Point mutations in a minibinder against a CREG-like beta-barrel protein

A loop phenylalanine, with a tyrosine and a second phenylalanine nearby, was the most distinctive residue of the site on this target, a CREG-like beta-barrel domain-containing protein from Alphaproteobacteria. Every structure and binding effect described here was computed rather than measured.

Target sequence: MTNPIRPTDDDARALARTLLAQARFAALATIDPSGAPLVTRIAFGLCPAGQPISLMSGLAQHSQNLATNPACSLLVGEPGPKGDPLTHPRLSLVGRAQFLDNQSEAHKELAAHYLRSHPKSKLYIGFADFSFVRFSVHQSHLNGGFGKAFNLTSNDLALPS

Starting binder, 94 residues: GIEEMVEAFEKNPEEKAEVFKEAIDKLRERLGKMDVLDQLEEIVENGKAEDVEVYLELLFELGSHEDVPKARQMGEAVKEVLGDPDFLKKLFSN

Predicted structure:
């Protein structure tokens, strides 16, 4: 049994943009060298232009998976403490990861912005093994709960083009 | 666990800084130079207990990635050094 995809509307756009803006972590799906999926929790934020980003250690398995195969997916929106978790809003993003050079000016600018929403990261954001990842998104699926399913475009999510 | 180590440090930071420095030196011998070890060493001498907690949590988290060879080596070293009875005795003595 599948829920029908509903036409996108302003409420769906607002909900998805809120989920993105409020998220501080996400579930990340990566592909390991054997072709098997791995799901891990990662830090999550948006760059100033609204593109999803994460600060990752190169020692993490998901970082090494992304370096070999940048295809990935993110799940944003955690269930609340009450009710059926499957009715709580969440957003799936399908895309590709791109690592930034942690010695670059772009990386330094992201760091300054990122620390506003992730202040404890100041203690390790400058480490040699930590780098930002930017996520380019080519598909997104909003589950608004209670059978409300939407396919959203990058423009609907206010992602940069 | 980490909470107990931080609590012990907080009660007598000057004395416990030396205990942590000894452990950090053993970790560095096994793992080589690492930013987290260098920062933890600096923080135990000059910093706040809450920052010590962050670096200890990071050390254990990075070592938890058992399928990454360097992370596995780190996890094994951390378990052996910070689980050593002599270290624990020195840390938790009043």
């Amino acid at each position: 049994m599948t829920n029908p995809i509903r036409p996108t509307d302003d409420d769906a756009r607002a909900l998805a943009r809120t989920l993105l803006a409020q998220a501080r972590f996400a579930a990340l799906a990566t592909i390991d060298p054997s072709g098997a999926p791995l799901v891990t929790r990662i830090a999550f934020g948006l760059c100033p232009a609204g593109q999803p980003i994460s600060l990752m250690s190169g020692l993490a398995q998901h970082s090494q998976n992304l370096a070999t195969n940048p295809a990935c997916s993110l799940l944003v929106g955690e269930p609340g403490p009450k009710g059926d978790p499957l009715t709580h809003p969440r957003l799936s993003l399908v895309g590709r990861a791109q690592f930034l050079d942690n010695q670059s000016e772009a990386h330094k600018e992201l760091a300054a912005h990122y620390l506003r929403s992730h202040p404890k990261s100041k203690l390790y954001i400058g480490f040699a093994d930590f780098s930002f990842v930017r996520f380019s998104v080519h598909q997104s699926h909003l589950n608004g709960g209670f059978g409300k399913a939407f396919n959203l475009t990058s423009n609907d999510l206010a992602l940069p083009s | 666990g980490i909470e107990e180590m931080v609590e012990a440090f907080e009660k007598n930071p000057e004395e416990k800084a030396e205990v942590f420095k000894e452990a950090i030196d053993k970790l560095r011998e096994r793992l080589g130079k690492m930013d987290v070890l260098d920062q933890l060493e600096e923080i135990v001498e000059n910093g706040k207990a809450e920052d010590v907690e962050v670096y200890l949590e990071l050390l254990f988290e990075l070592g938890s990635h058992e399928d990454v060879p360097k992370a596995r080596q780190m996890g094994e070293a951390v378990k052996e050094v910070l689980g050593d009875p002599d270290f624990l005795k020195k840390l938790f003595s009043n």

In the starting model, the binder's third helix lay against target Phe127, and its fourth ran across target Leu123, Tyr124, Phe127 and Phe130 toward Leu59. The following loop and the fifth helix met the target between Leu59 and Gln64. Each mutant was made from the best design so far, called the baseline, and compared with it.

1. Tyr55Trp replaced a fourth-helix tyrosine that rested on target Leu123 and Phe127 and hydrogen-bonded to the Leu123 backbone. The mutation seemed to diminish predicted affinity sharply and was dropped. The mutant could not be placed reliably on the target, so it is only a guess that the indole was too bulky for this spot.

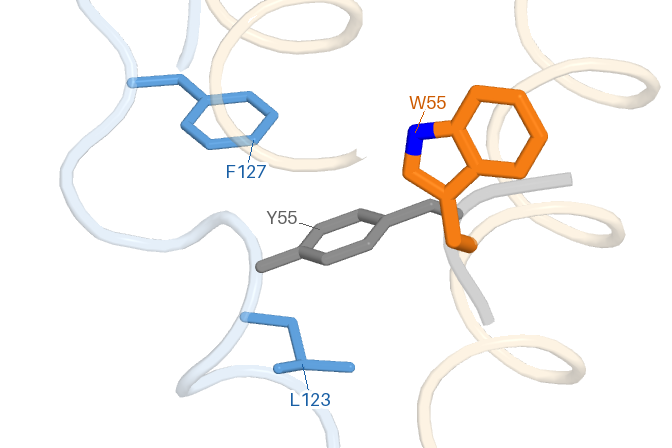
Tyr55Trp, with the old side chain in gray, the new one in orange, and target Leu123 and Phe127 in blue. Each close-up shows one of several predicted models, with close polar atoms joined by dashes; the text follows the consensus of the predictions, so the two can differ.

2. Val36Ile added a carbon to a third-helix valine that only grazed target Phe127. The computed call was that binding went up, and Ile36 entered the baseline. The isoleucine sat properly against Phe127, although binder Leu58 lost touch with that ring. The extra reach probably buried more of the aromatic surface while keeping the branched character of valine.

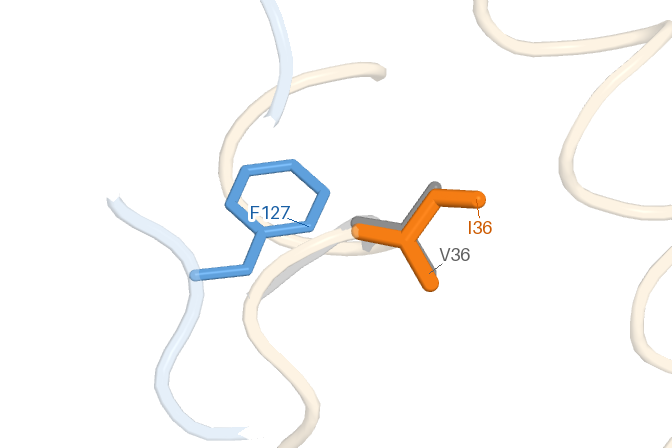
Val36Ile beside target Phe127.

3. Asp35Leu removed a third-helix aspartate that lay against target Phe127 and hydrogen-bonded to the Ala128 backbone, close to the like charge of Asp129. One would expect this mutant to bind far more weakly than the baseline, and it was set aside. No dependable model of the complex emerged. The hydrogen bond may have been worth more than any relief from charge repulsion.

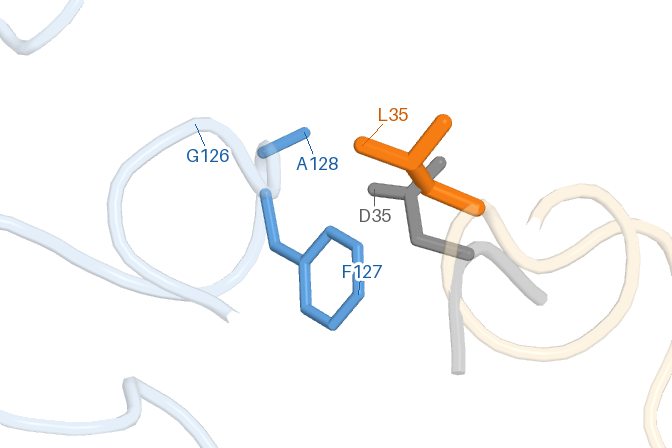
Asp35Leu with target Gly126, Phe127 and Ala128.

4. Val68Tyr changed a valine in the binder's loop that nestled among target Leu59, Gln61 and Gln64. Of the two designs, the better predicted binder was the baseline, by a wide margin. The mutant's position on the target was uncertain, leaving no contacts to interpret. Plausibly, a niche that suited valine could not hold a phenol ring.

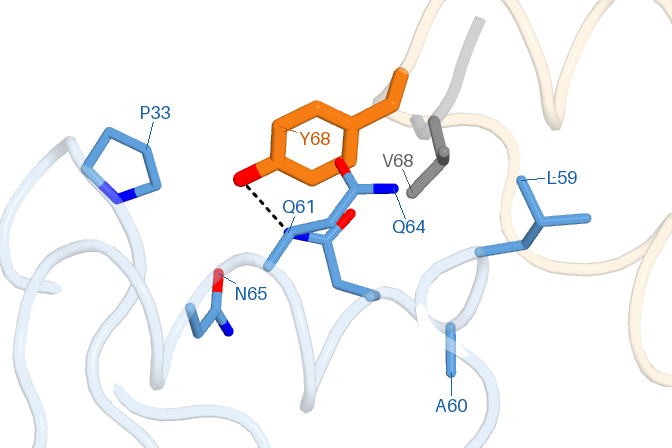
Val68Tyr among target residues including Leu59, Gln61 and Gln64.

5. Asp35Ser put a small, neutral, polar residue in place of the aspartate that touched target Phe127 and bonded to the Ala128 backbone. Predicted affinity was greatly diminished versus the baseline, so Asp35 stayed. As with leucine, no trustworthy binding mode was found. Serine can form hydrogen bonds, but perhaps lacked the reach or geometry of the carboxylate.

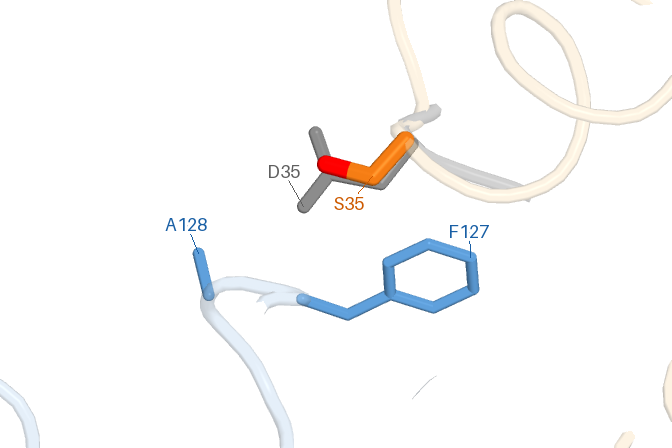
Asp35Ser next to target Phe127 and Ala128.

6. Leu58Ile moved the branch point of a fourth-helix leucine seated against target Tyr124 and Phe130. This appeared to cut modelled affinity severely and was not kept. Ile58 still met Tyr124 but no longer Phe130, and binder Val68 came away from target Leu59. Branching next to the backbone probably fitted the aromatic patch poorly and shifted the binder.

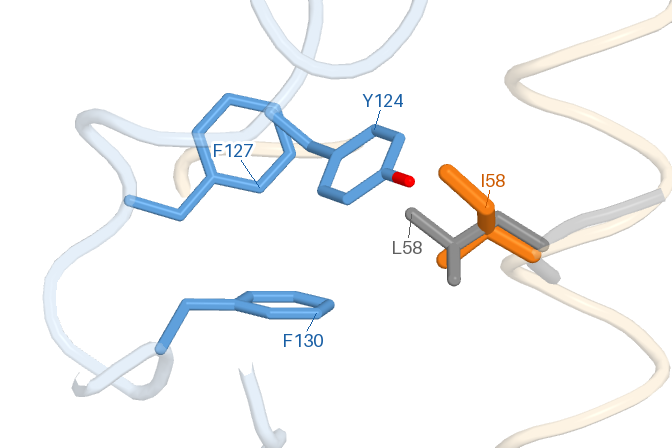
Leu58Ile with target Tyr124, Phe127 and Phe130.

7. Asp67Asn neutralized an aspartate in the binder's loop that just brushed target Gln61. Here the prediction was that binding rose, and Asn67 was carried forward alongside Ile36. The asparagine touched Gln61 just as lightly, so the contacts did not explain the gain. Removing the charge or altering the loop's conformational preferences might have contributed.

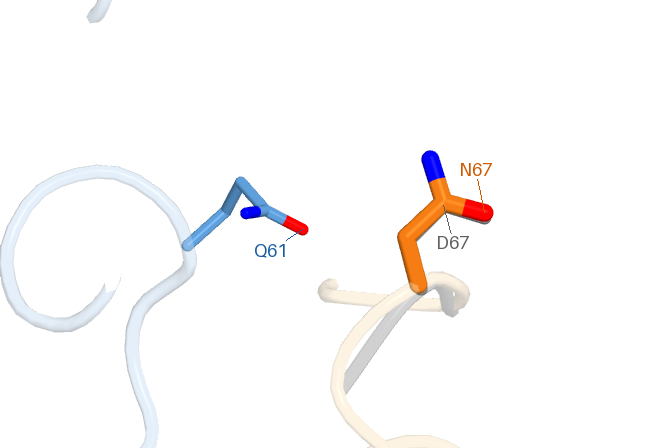
Asp67Asn near target Gln61.

8. Asp35Leu was made again, now with Asn67 present, replacing the aspartate that leaned on target Phe127 and bonded to the Ala128 backbone. The mutant was expected to bind much more weakly than the baseline and was discarded. This time the contacts could be read: Leu35 kept Phe127 but made no hydrogen bond. Together with the serine result, this suggested that the aspartate's particular bond to the backbone mattered.

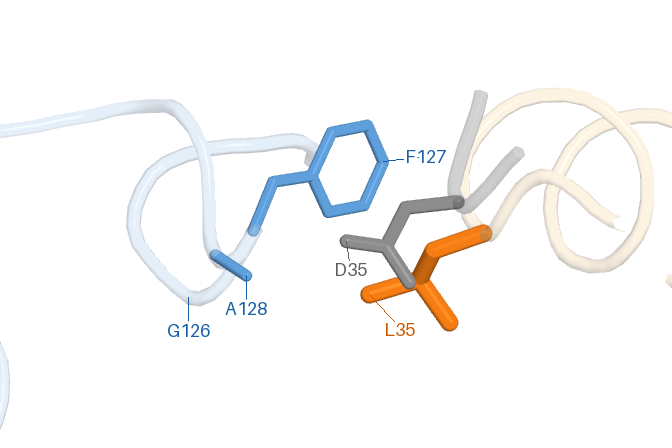
Asp35Leu in the Asn67 background, with target Gly126, Phe127 and Ala128.

9. Leu58Arg introduced a long, charged side chain where the binder's leucine met target Tyr124 and Phe130. Between mutant and baseline, the predicted advantage in binding lay heavily with the baseline. Arg58 still touched both rings, so the contacts alone did not account for the loss. Partly burying a guanidinium group was probably costly, and its shape may have fitted less well.

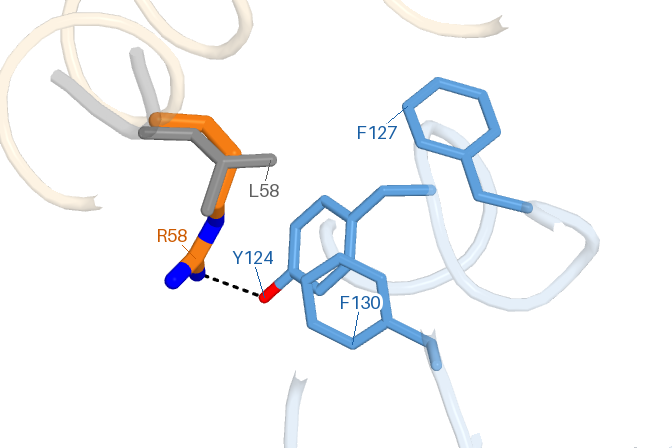
Leu58Arg beside target Tyr124, Phe127 and Phe130.

10. Tyr55Leu put a smaller, aliphatic residue in place of the tyrosine that contacted target Leu123 and Phe127 and bonded to the Leu123 backbone. Computed affinity improved over the baseline, and Leu55 joined Ile36 and Asn67. The leucine kept only the packing against Leu123, but its neighbours gained: binder Gln39 now bonded to the Leu123 backbone, binder Ile43 reached that same residue, and binder Val54 met target Lys120. Less bulk may have let the helices settle around Leu123, which would also fit the tryptophan result.

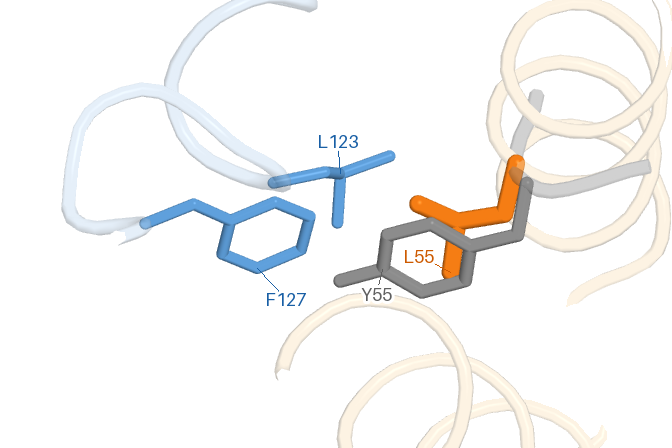
Tyr55Leu with target Leu123 and Phe127.

11. Ala71Tyr enlarged a fifth-helix alanine that scarcely reached target Leu59. It seemed to lower predicted affinity steeply, and Ala71 was retained. Tyr71 lay against target Leu59 and Gln64 and hydrogen-bonded to Gln64 and the backbone of target Gly58. However, binder Val68 lost target Gln61 and Gln64, and binder Lys70 lost Leu59. The ring apparently made its contacts by displacing more valuable ones.

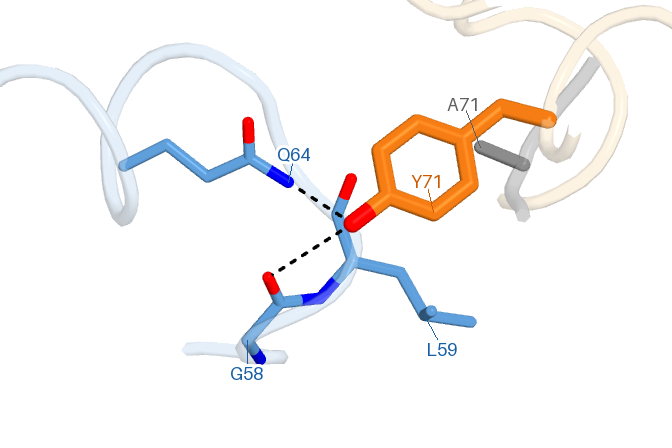
Ala71Tyr with target Gly58, Leu59 and Gln64.

12. Met5Ile altered a first-helix methionine that had no consistent contact with the target. The call from the calculation was that binding stayed flat, and the baseline stood. Ile5 was likewise out of contact, the likely reason for the indifference. Binder Ile43 slipped off target Leu123 without evident cost.

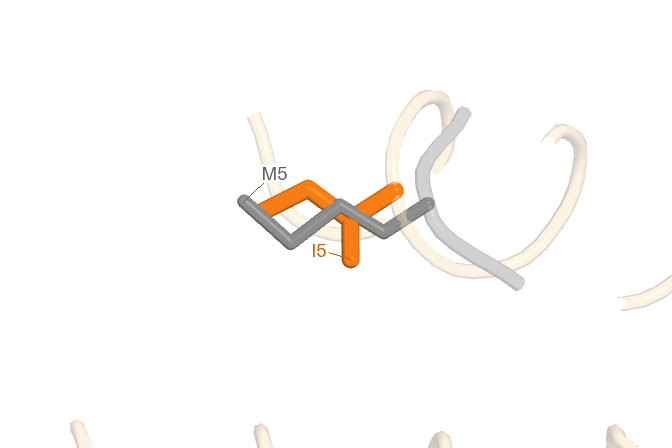
Met5Ile, with no target residue near enough to be drawn.

13. Leu62Tyr replaced a fourth-helix leucine that by now only skimmed target Ser57, Leu59 and Asp129. One would expect the mutant to bind about as tightly as the baseline, and it was not adopted. Tyr62 pressed against Leu59 and Asp129 and hydrogen-bonded to the latter. Those interactions may merely have repaid the cost of stripping water from the polar groups.

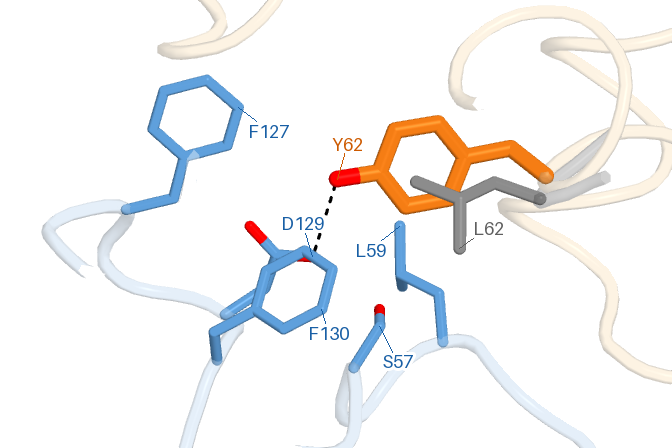
Leu62Tyr among target residues including Ser57, Leu59 and Asp129.

14. Ile43Leu exchanged a third-helix isoleucine resting on target Leu123 for its isomer. Of the two designs, neither was the better predicted binder, so Ile43 remained. Leu43 still covered Leu123, while binder Val54 lost contact with target Tyr124. Either branched hydrophobic side chain appeared adequate here.

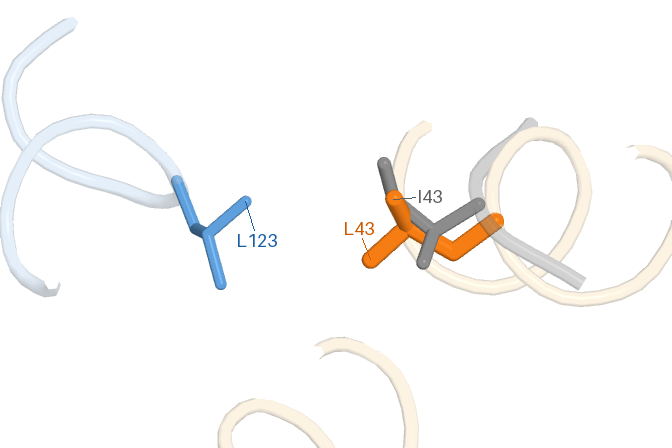
Ile43Leu against target Leu123.

15. Val54Gln placed a longer, polar residue where a fourth-helix valine contacted target Lys120, Leu123 and Tyr124. Modelled affinity was diminished relative to the baseline, and the mutation was left behind. Gln54 kept Lys120 and Leu123 and added a hydrogen bond to the Lys120 backbone, but it lost Tyr124, and binder Ile43 parted from Leu123. The new bond presumably did not make up for the valine's compact hydrophobic fit.

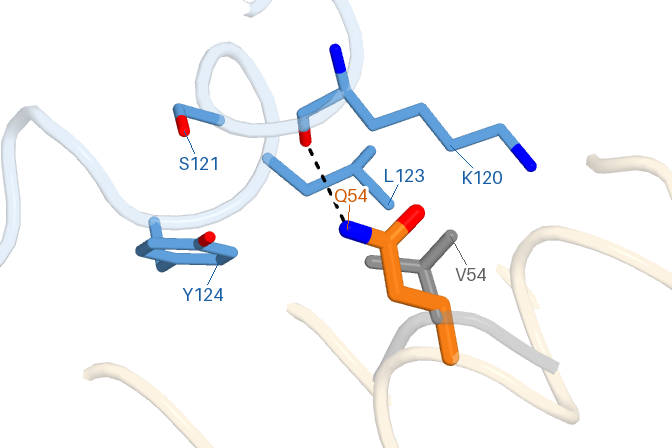
Val54Gln with target Lys120, Ser121, Leu123 and Tyr124.

16. Leu58Phe substituted an aromatic ring for the binder leucine lying against target Tyr124 and Phe130. The change seemed to weaken computed affinity drastically and was rejected. Phe58 retained both partners, and binder His65 even gained packing against target Gln61, so the contacts offered no clear explanation. With isoleucine and arginine also disfavored, the simplest inference was that this patch required leucine's particular size and shape.

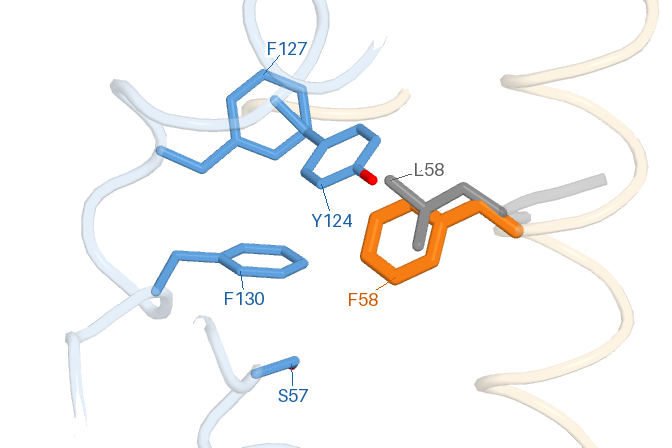
Leu58Phe with target Ser57, Tyr124, Phe127 and Phe130.

17. Gln39Phe replaced a third-helix glutamine that lay along target Phe127 and hydrogen-bonded to the Leu123 backbone. The prediction had binding going down, and Gln39 was kept. Phe39 still met Phe127 but could not make the hydrogen bond, and binder Ile43 lost Leu123. Ring-to-ring contact was probably a poor trade for the amide's hold on the backbone.

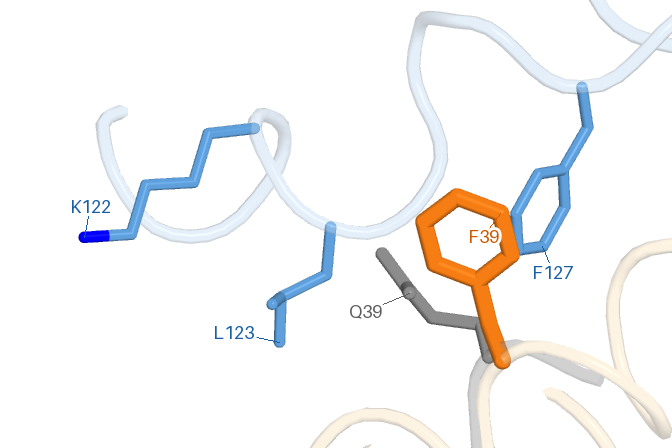
Gln39Phe near target Lys122, Leu123 and Phe127.

18. Val54Gly removed the binder side chain that touched target Lys120, Leu123 and Tyr124. This mutant was expected to bind more weakly than the baseline and was not taken up. Gly54 made only glancing contact with Leu123, and binder Ile43 lost that residue. As with glutamine, poorer hydrophobic packing was the likely cause, and glycine may also have loosened the helix.

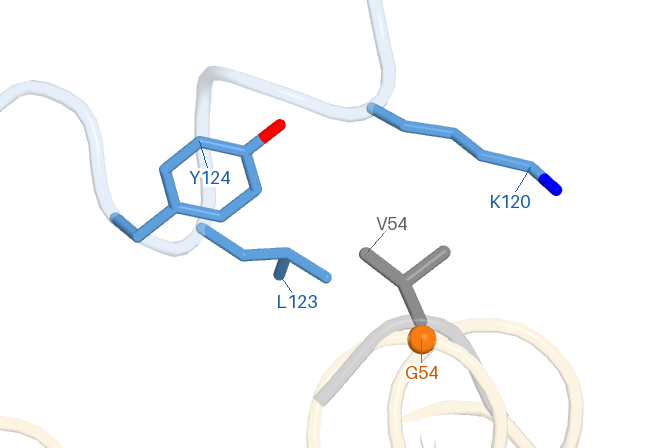
Val54Gly with target Lys120, Leu123 and Tyr124.

The best design of the series carried Val36Ile, Tyr55Leu and Asp67Asn. Its predicted binding was far better than that of the starting design, and its interface was modelled with confidence.

Final binder: GIEEMVEAFEKNPEEKAEVFKEAIDKLRERLGKMDILDQLEEIVENGKAEDVEVLLELLFELGSHENVPKARQMGEAVKEVLGDPDFLKKLFSN

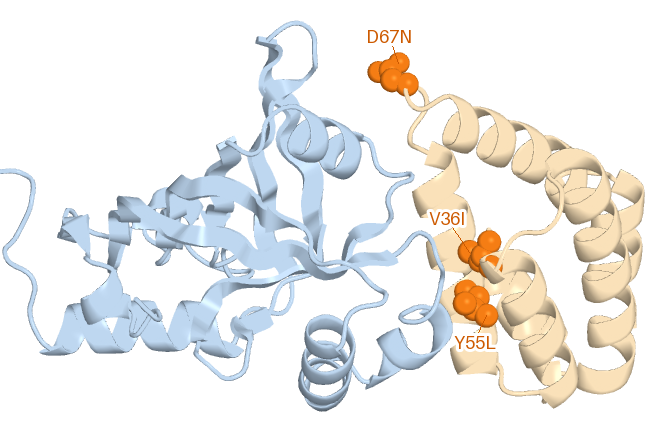
The whole final complex, with the target in pale blue, the binder in pale orange, and side chains that differ from the start as orange spheres.

Overall, the predictions favored medium-sized aliphatic side chains against the target's hydrophobic patch. Binder Ile36 covered target Phe127, binder Ile43, Val54 and Leu55 gathered around target Leu123, and binder Leu58 sat against target Tyr124 and Phe130. Position 58 tolerated none of the replacements tried, whereas position 43 accepted leucine too. The predictions also favored polar residues that reached the target's backbone: binder Asp35 to Ala128, despite the nearby negative charge, and binder Gln39 to Leu123.

Around target Leu59 to Gln64, the preferred binder residues were a compact Val68, a small Ala71, and asparagine over aspartate at 67. Binder His65 and Lys70 also made contacts there, as did binder Asp51 with target Leu123, but these were never varied.

The changes to avoid, on these predictions, were aromatic rings at binder positions 39, 55, 58, 68 and 71, arginine or isoleucine at 58, glutamine or glycine at 54, and loss of the aspartate at 35. A new hydrogen bond was no guarantee of better predicted binding, least of all when existing packing was lost along the way.